User: A lone tyrosine stands among the charged and oily side chains of a helical site on the DUF1825 domain-containing protein from Kyanoviridae. What does an antibody Fv need to bind there?

Target sequence: MSFLDSEYVRASLVDIHELQEDIYKDVMRFPHMTDTEKYEHISKLEELLEKQKIMYTRVALSDDPEAIQIKENIVDAAKMLGVPGEVDPGTLFDSMYQTITRLKGMLEETLDD

Starting Fv: VH: EVQLVESGGGLVQPGGSLRLSCAASGLYLFLYSMRWVRQAPGKGLEWVSLIGLRDDTLYADSVKGRFIISRHNSKNILYLQMNSLRAEDTAVYFCARGYLGGILDVWGQGTAVTVSA VL: DIQLTQSPSFLSASVGDRVTITCRASQGVYILLAWYQQKPGRAPKLLIYAASTLQSGVPSRFSGSGSGTVFTLTISSLQPEDFATYYCQQNYIEPHTFGQGTKLEIK

In silico complex, binder last:
């Protein structure tokens, strides 16, 4: 039975890929965004990480091509954030969440101004 | 192994039609934007068409109204229907997977199209 | 459409040389630029994306830099297998246009 036989899995993968496309297009534009736009961009990245974590849990350590692509997308997201030490997916997710939380905190401070 | 394999090229007279196919293995087309890129003999790469994740399409001005990109997700095949062919459409046609905002990280080998009388 | 102009269009160099190819965009594309290598009779191969990120399996002698409108591809020590035509592509605004190419020949 293929991993892609589930309609839920297919829809979730499309959502992940669309978010990745949106986030990737805006990565270099981030310094040119307003603080509100930056916050919305980072909120999309947080949403992506949540969806990736849930999907990774479902995939386990599968050798299926879909699973390999999901693992590659997680690594690419970490590269966009400049996160070091991508050896363990659990550690990688924690590092990415920490980075996002710090950035959101900085932006919330300026937005309250 | 991730592969894209094009087929359907050949010799055709001006005004004729061809349908190119791009069969995918090791990847699922519905997860990616897919592109056709062509290369005329001795020339550079020219963008032709794309189909996005929601089946939205875009065409180069030179082929708009004559070419139709489509895909069959369950067969995992991308198509390019080429109508009203002109001599300037002579090229090798590549299909390619768009990754992370249209980076073309997987390419087929290409299929040659020659349009001449 | 965004026009990409590569310089030089043709380059001849010896094995072991450091080679630099430049791509100039008609408007800013941030870091959304990719580099491809194409050998005669073959499909293009992705080398670099996001201006400076090396694609998996690409030798470390290849590097990219730049942002905005000017980008460079550098080969730090030219090898015989690097004889090819190199293309830049912007990934900012559809259509994702290509440069005209730089043909690299080994002396």
């Amino acid at each position: 039975m293929s991993f892609l036989d589930s309609e839920y899995v297919r829809a979730s993968l499309v959502d992940i890929h669309e978010l990745q496309e949106d986030i990737y297009k805006d990565v270099m534009r981030f310094p040119h965004m307003t603080d509100t736009e930056k916050y919305e961009h980072i909120s999309k990245l947080e949403e992506l990480l949540e969806k990736q974590k849930i999907m990774y849990t479902r995939v386990a350590l599968s050798d299926d091509p879909e699973a390999i692509q999901i693992k590659e997308n997680i690594v690419d997201a970490a590269k966009m954030l400049g996160v070091p030490g991508e050896v363990d997916p659990g550690t990688l997710f924690d590092s990415m969440y920490q980075t996002i939380t710090r950035l959101k905190g900085m932006l919330e401070e300026t937005l309250d101004d | 192994e991730v592969q894209l394999v094009e087929s359907g090229g050949g010799l055709v007279q001006p005004g004729g039609s061809l349908r190119l196919s791009c069969a995918a293995s090791g990847l699922y087309l519905f997860l990616y934007s897919m592109r056709w890129v062509r290369q005329a003999p001795g020339k550079g790469l020219e963008w032709v068409s794309l189909i996005g994740l929601r089946d939205d399409t875009l065409y180069a001005d030179s082929v708009k109204g004559r070419f139709i990109i489509s895909r069959h997700n369950s067969k995992n095949i991308l198509y390019l229907q080429m109508n009203s062919l002109r001599a300037e459409d002579t090229a090798v046609y590549f299909c390619a997977r768009g990754y992370l905002g249209g980076i073309l990280d997987v390419w087929g080998q290409g299929t040659a199209v020659t349009v001449s009388a | 459409d965004i026009q990409l102009t590569q310089s030089p269009s043709f380059l001849s160099a010896s094995v072991g040389d450091r080679v630099t190819i430049t791509c100039r965009a008609s408007q800013g594309v941030y870091i959304l630029l990719a580099w491809y290598q194409q050998k005669p009779g073959r499909a293009p191969k992705l080398l670099i994306y996001a201006a400076s990120t090396l694609q998996s399996g690409v030798p470390s002698r290849f590097s990219g830099s730049g942002s905005g409108t000017v980008f460079t591809l550098t080969i730090s020590s030219l090898q015989p297998e690097d004889f090819a035509t190199y293309y830049c592509q912007q990934n900012y605004i559809e259509p994702h246009t290509f440069g005209q190419g730089t043909k690299l020949e080994i002396k």

Model: All structures and outcomes here are computed predictions, and none has been measured. Numbering is sequential along each chain, not by an antibody scheme. Binder residues carry VH or VL, and all others are the target's.

User: The start has no reliable pose, so its contacts are unknown. Assess whether combining VH Y32H, VH L58E and VL Y92D is likely to gain or lose affinity.

Model: It is likely to gain a great deal, and becomes the current lead. VL Asp92 makes a backbone hydrogen bond with Lys25, VH His32 grazes His17, and VH Glu58 has no lasting contact. These sparse contacts neither explain the gain nor single out one mutation.

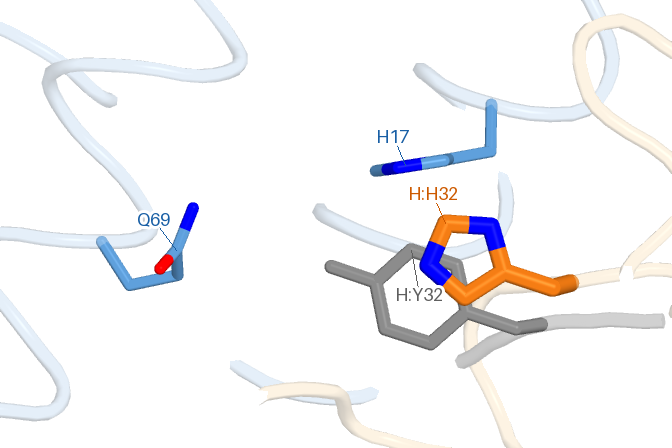
VH Y32H with target His17 and Gln69, showing the old side chain in gray, the new in orange and target residues in blue. Dashes in these pictures mark polar contacts in a single prediction; only those that persist from model to model count as bonds in the text.

User: VL Tyr30, in CDR-L1, rests against Arg29 and His32 of the target. Is the VL Y30W variant expected to bind less well than the current lead?

Model: Yes, weaker binding is predicted, so tyrosine stays. Tryptophan keeps both partners, while elsewhere CDR-H1 gains hydrogen bonds and VH Arg54 leaves Val14. The larger ring may nudge the whole Fv into a poorer fit.

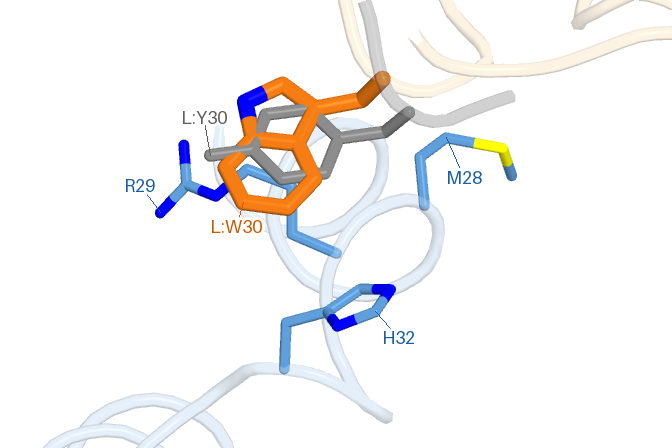
VL Y30W with target Met28, Arg29 and His32.

User: VH Phe30, in CDR-H1, lies against Leu4, Arg10 and Val14. Suppose VH F30Y were introduced. What would happen to binding?

Model: It would likely improve, and the mutation is kept. Tyrosine still meets Arg10 and Val14 and adds a hydrogen bond to Glu66, while VH Gly26 and VH Tyr28 pick up Gln69. The loop probably sits better against this polar patch.

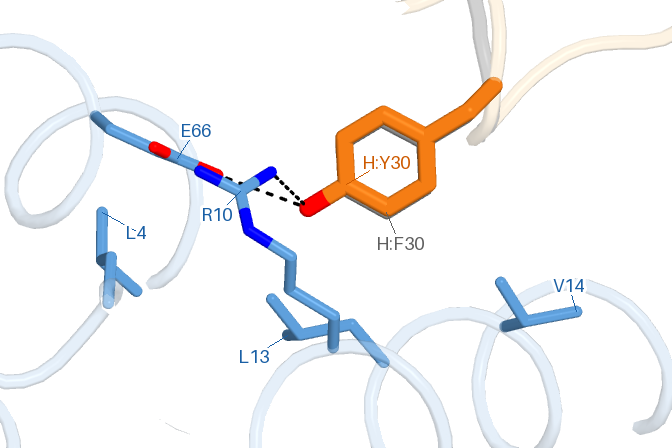
VH F30Y with target Leu4, Arg10, Leu13, Val14 and Glu66.

User: VH Leu100, in CDR-H3, nestles among Gln20, Tyr24 and Met80. In what direction, if any, would VH L100G move binding?

Model: Sharply downward, by prediction, so leucine stays. Glycine only skims Glu21, Tyr24 and Met80, and CDR-H1 loses packing too. Removing the side chain probably leaves a hydrophobic gap and loosens the loop.

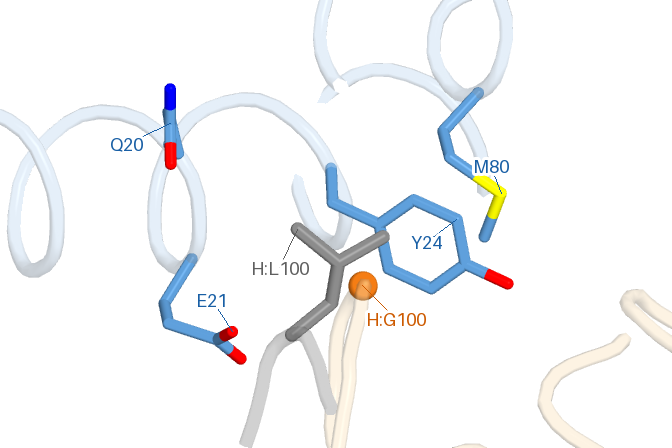
VH L100G with target Gln20, Glu21, Tyr24 and Met80.

User: VH Gly26 has a backbone hydrogen bond to Gln69, VH His32 grazes His17, and VL Asn91 in CDR-L3 brushes Lys25. Describe the change in predicted affinity from VH G26M, VH H32F and VL N91S.

Model: Predicted affinity holds steady, and the current lead stands. VH Phe32 presses on His17, but VH Met26 only skims Gln69, and VH Tyr30 loses its bond to Glu66. VL Ser91 still brushes Lys25. Gains and losses may cancel.

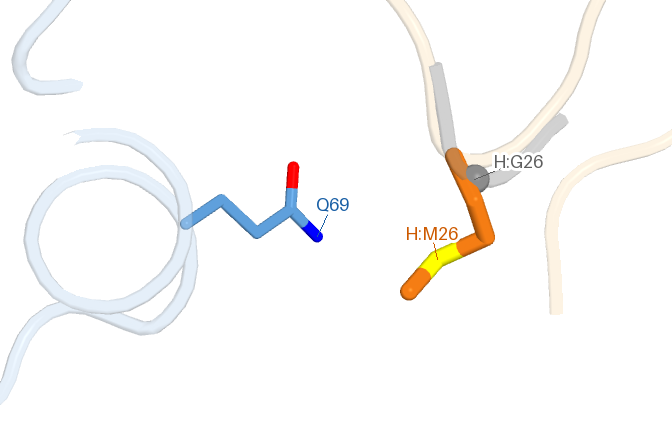
VH G26M with target Gln69.

User: VH Gly26 bonds to Gln69, VH Leu31 contacts Leu13, Val14 and His17, and VH Ile103 in CDR-H3 meets Tyr24. Is a variant with VH G26S, VH L31H and VH I103F likely to gain or lose affinity?

Model: It is likely to lose heavily, and is dropped. No dependable pose remains. A polar ring replacing leucine, or extra bulk beside Tyr24, could be responsible, but this step cannot separate the mutations.

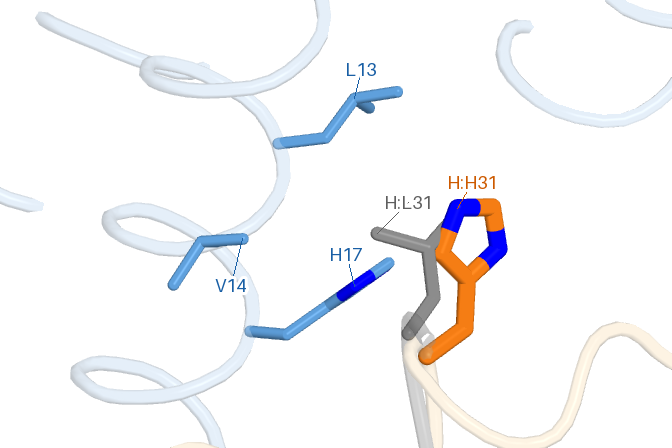
VH L31H with target Leu13, Val14 and His17.

User: VH Tyr28 lies on Glu66 and Gln69. In CDR-H2, VH Leu53 meets His17, Glu18 and Glu21, while VH Arg54 touches Val14 and forms salt bridges with Asp15 and Glu18. Would weaker binding be expected from VH Y28L, VH L53R and VH R54Q?

Model: Yes, far weaker binding is predicted, and none is kept. The Fv can no longer be placed reliably. Neutral glutamine cannot form those salt bridges, which is one plausible cause, though either other mutation could contribute.

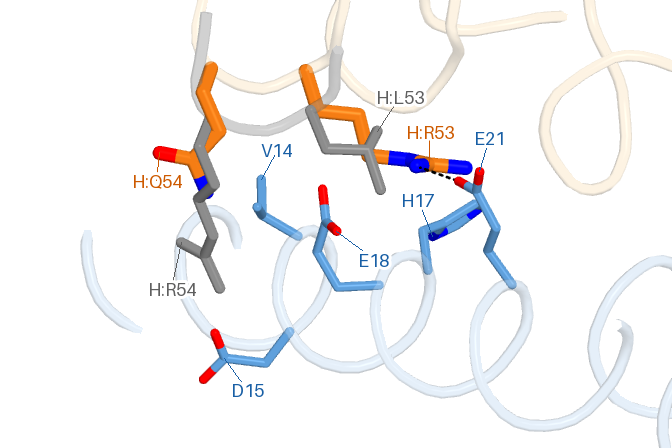
VH L53R and VH R54Q with target Val14, Asp15, His17, Glu18 and Glu21.

User: VH Tyr28 and VH Leu31 have the partners just described, and VL Ala50 in CDR-L2 grazes Tyr24 and Met28. Suppose VH Y28H, VH L31I and VL A50S were introduced. What would happen?

Model: Binding would probably weaken, so the current lead stays. VL Ser50 hydrogen-bonds to Tyr24 and VH Ile31 keeps leucine's partners, but VH His28 retains only Glu66, and VH Tyr30 loses its hydrogen bond. The new bond may not repay a looser CDR-H1.

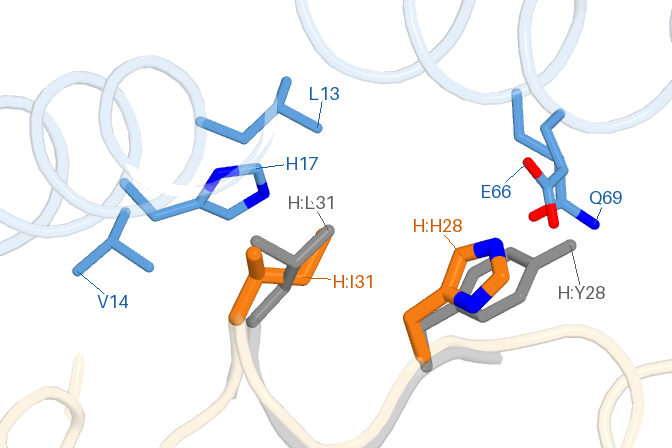
VH L31I and VH Y28H with target Leu13, Val14, His17, Glu66 and Gln69.

User: VH Gly98 skims Glu21, VH Leu100 sits among Gln20, Tyr24 and Met80, and the framework residue VL Tyr49 brushes Tyr24. In what direction would VH G98F, VH L100F and VL Y49W move binding?

Model: Downward, in the model, so they are set aside. VH Phe98 meets Glu21, VH Phe100 adds Glu21, Ala77 and Leu81, and VL Trp49 covers Tyr24 and Met80. Yet CDR-H1 loses contact with Arg10 and Val14, suggesting that bulk in one place disturbs the fit in another.

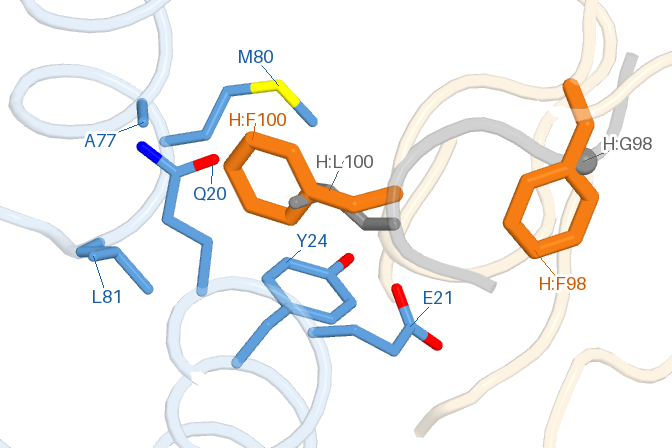
VH L100F and VH G98F with target Gln20, Glu21, Tyr24, Ala77, Met80 and Leu81.

User: VH Tyr99, in CDR-H3, hardly reaches Asp76. Describe the change in predicted affinity resulting from VH Y99K.

Model: Predicted affinity rises, and this becomes the current lead. Lysine lies against Met80 with no salt bridge, so its hydrocarbon stem may matter more than its charge. CDR-H1 also trades contacts at Leu13 and Val14 for more around Pro65, Glu66 and Gln69.

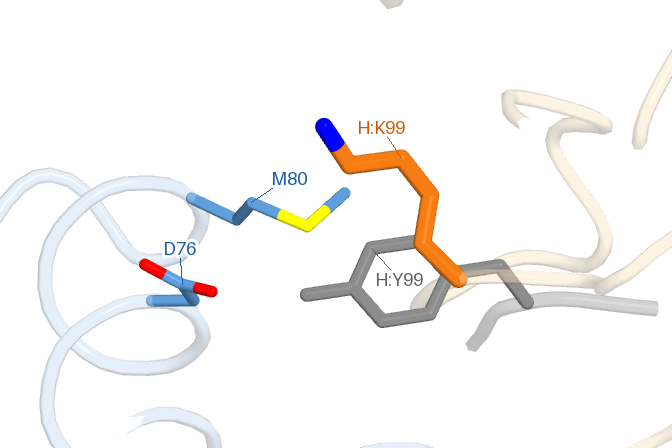
VH Y99K with target Asp76 and Met80.

User: VH Tyr28 now covers Pro65, Glu66 and Gln69, VH Lys99 meets Met80, and VH Gly101 has a backbone hydrogen bond to Glu21. Assess whether VH Y28S, VH K99G and VH G101R together are likely to gain or lose affinity.

Model: A large loss is likely, and they are discarded. With no trustworthy pose, the cause is uncertain. Two packing side chains are cut back, and arginine may not fit where glycine approaches the helix.

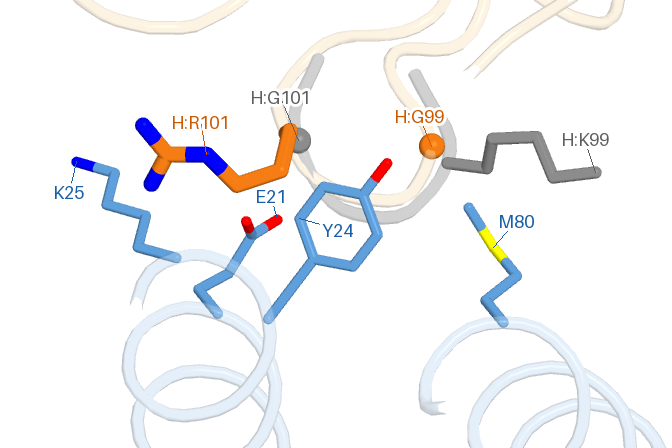
VH G101R and VH K99G, laid onto the earlier design's pose, with target Glu21, Tyr24, Lys25 and Met80.

User: In the current lead, VH Leu53 rests on His17, VL Tyr49 rests on Met80, and VL Asp92 grazes Lys25. Is weaker binding expected from VH L53A, VL Y49K and VL D92M?

Model: Yes, much weaker binding is predicted, so none carries forward. The pose shifts, with VL Lys49 forming a salt bridge to Asp76 and VL Met92 meeting Met28. VH Ala53 loses steady contact and VH Tyr28 leaves Pro65 and Glu66. The new contacts apparently cannot make up for the old arrangement.

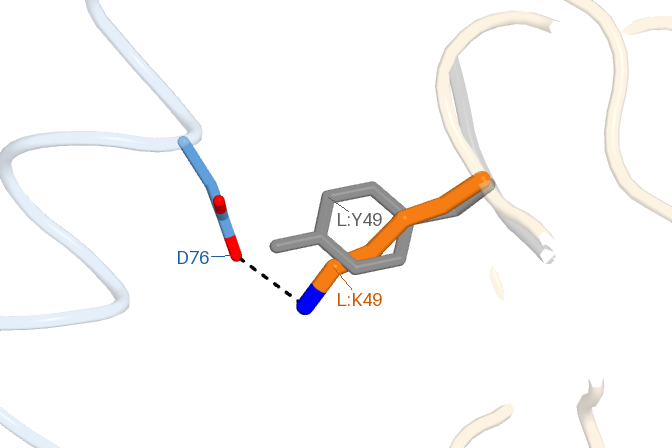
VL Y49K with target Asp76, the old binder laid onto the new pose.

User: VH Tyr30 lies against Arg10 and Glu66, hydrogen-bonding to the latter. Suppose VH Y30L were introduced. What would happen to binding?

Model: Probably little change at all, and tyrosine is retained. VH Leu30 and VH Leu31 both reach Leu4, while VH Arg54 loses its bridge to Asp15. Hydrophobic packing may compensate, so the Glu66 bond seems replaceable.

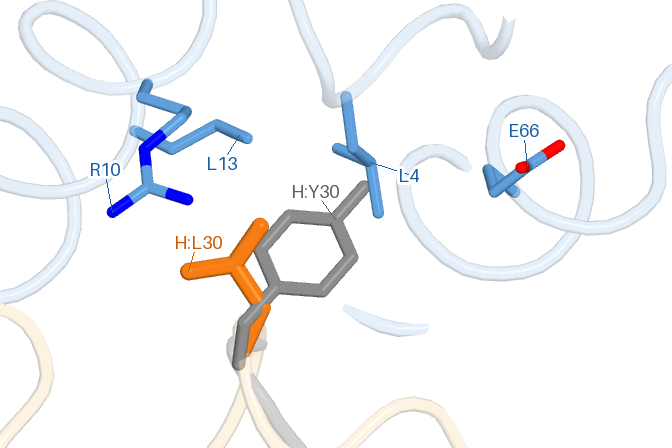
VH Y30L with target Leu4, Arg10, Leu13 and Glu66.

User: VL Tyr49 leans on Met80. In what direction, if any, would VL Y49D alone move binding?

Model: Steeply downward, as modelled, so tyrosine stays. Aspartate finds no stable partner, and CDR-H1 loses its backbone bonds to Gln69. A short, charged side chain is a poor match for methionine, and the ring may help orient the whole Fv.

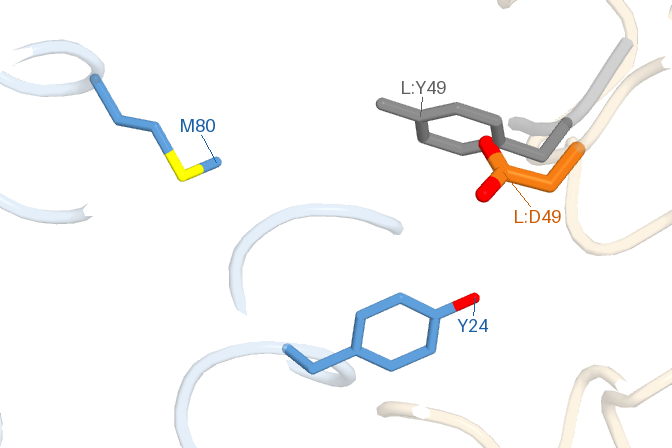
VL Y49D with target Tyr24 and Met80.

User: VH Lys99 also lies against Met80. Describe the change in predicted affinity resulting from VH K99I.

Model: Predicted affinity holds steady, and lysine remains. Isoleucine meets Met80 too, supporting the inference that aliphatic contact matters here more than charge.

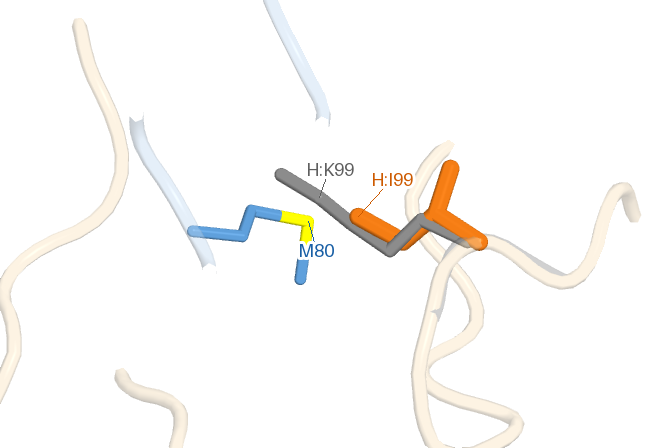
VH K99I with target Met80.

User: VH Gly26, in CDR-H1, has its backbone bond to Gln69. Assess whether VH G26L is likely to gain or lose affinity.

Model: Likely neither; affinity probably holds, and glycine is kept. Leucine only brushes Gln69, as methionine does, so that bond appears to contribute little.

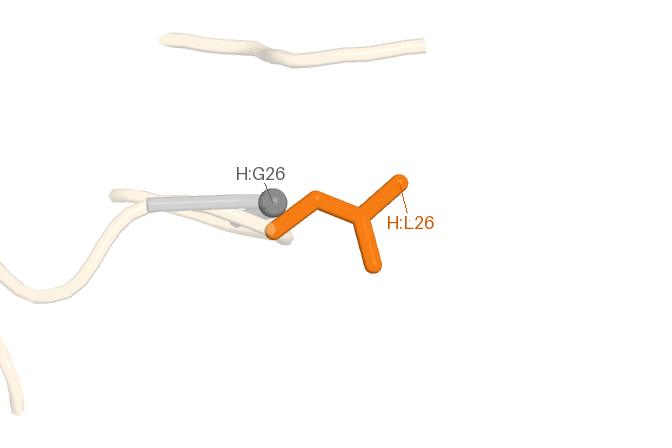
VH G26L, with no target residue close enough to be drawn.

User: VH Leu31 now contacts Gln69 and Ile70, VH His32 hydrogen-bonds to Gln69, and VL Tyr30 rests on target Arg29 and His32. Would weaker binding be expected from VH L31I, VH H32T and VL Y30W?

Model: Yes, weaker binding is predicted, and the current lead stands. VH Thr32 and VL Trp30 preserve the old contacts, but VH Ile31 loses Ile70, and other CDR-H1 contacts with Gln69 thin out. Tryptophan alone is unfavorable in an earlier step, so it may share the responsibility.

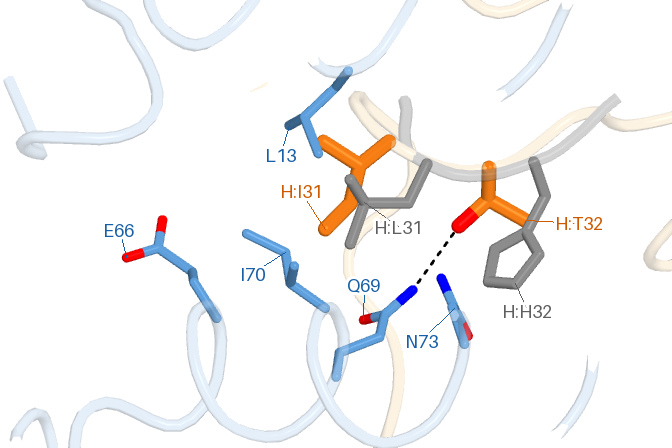
VH L31I and VH H32T with target Leu13, Glu66, Gln69, Ile70 and Asn73.

User: Which design comes out best, and what does this target want from a binder?

Model: The best carries VH F30Y, VH Y32H, VH L58E, VH Y99K and VL Y92D. It has a confidently modelled interface and is predicted to bind far better than the start.

Final Fv: VH: EVQLVESGGGLVQPGGSLRLSCAASGLYLYLHSMRWVRQAPGKGLEWVSLIGLRDDTEYADSVKGRFIISRHNSKNILYLQMNSLRAEDTAVYFCARGKLGGILDVWGQGTAVTVSA VL: DIQLTQSPSFLSASVGDRVTITCRASQGVYILLAWYQQKPGRAPKLLIYAASTLQSGVPSRFSGSGSGTVFTLTISSLQPEDFATYYCQQNDIEPHTFGQGTKLEIK

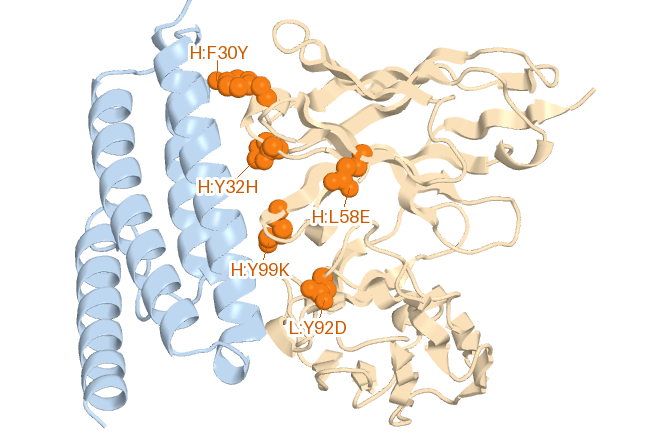
The whole final complex, with the target pale blue, the binder pale orange and side chains that differ from the start as orange spheres.

The predictions favor hydrophobic cover for Tyr24 and Met80. The clearest evidence is for VH Leu100 and VL Tyr49, helped by an aliphatic stretch at VH 99, from either lysine or isoleucine. Nearby, VL Ile31, VL Leu32 and VL Ala50 surround Met28, and tyrosine is preferred to tryptophan at VL 30.

They also favor keeping VH Arg54 opposite Asp15 and Glu18, VH Leu53 on His17, VH Gly101 beside Glu21, and VH Tyr28 and VH Leu31 around Gln69, though these are only tested in combined mutations. Tyrosine or leucine serves at VH 30, and VH 26 tolerates larger side chains.

By these predictions, a design should avoid stripping the side chain from VH 100, putting a charge at VL 49, or adding several larger aromatics around Tyr24 at once. A new local contact is worth having only if the rest of the interface still fits.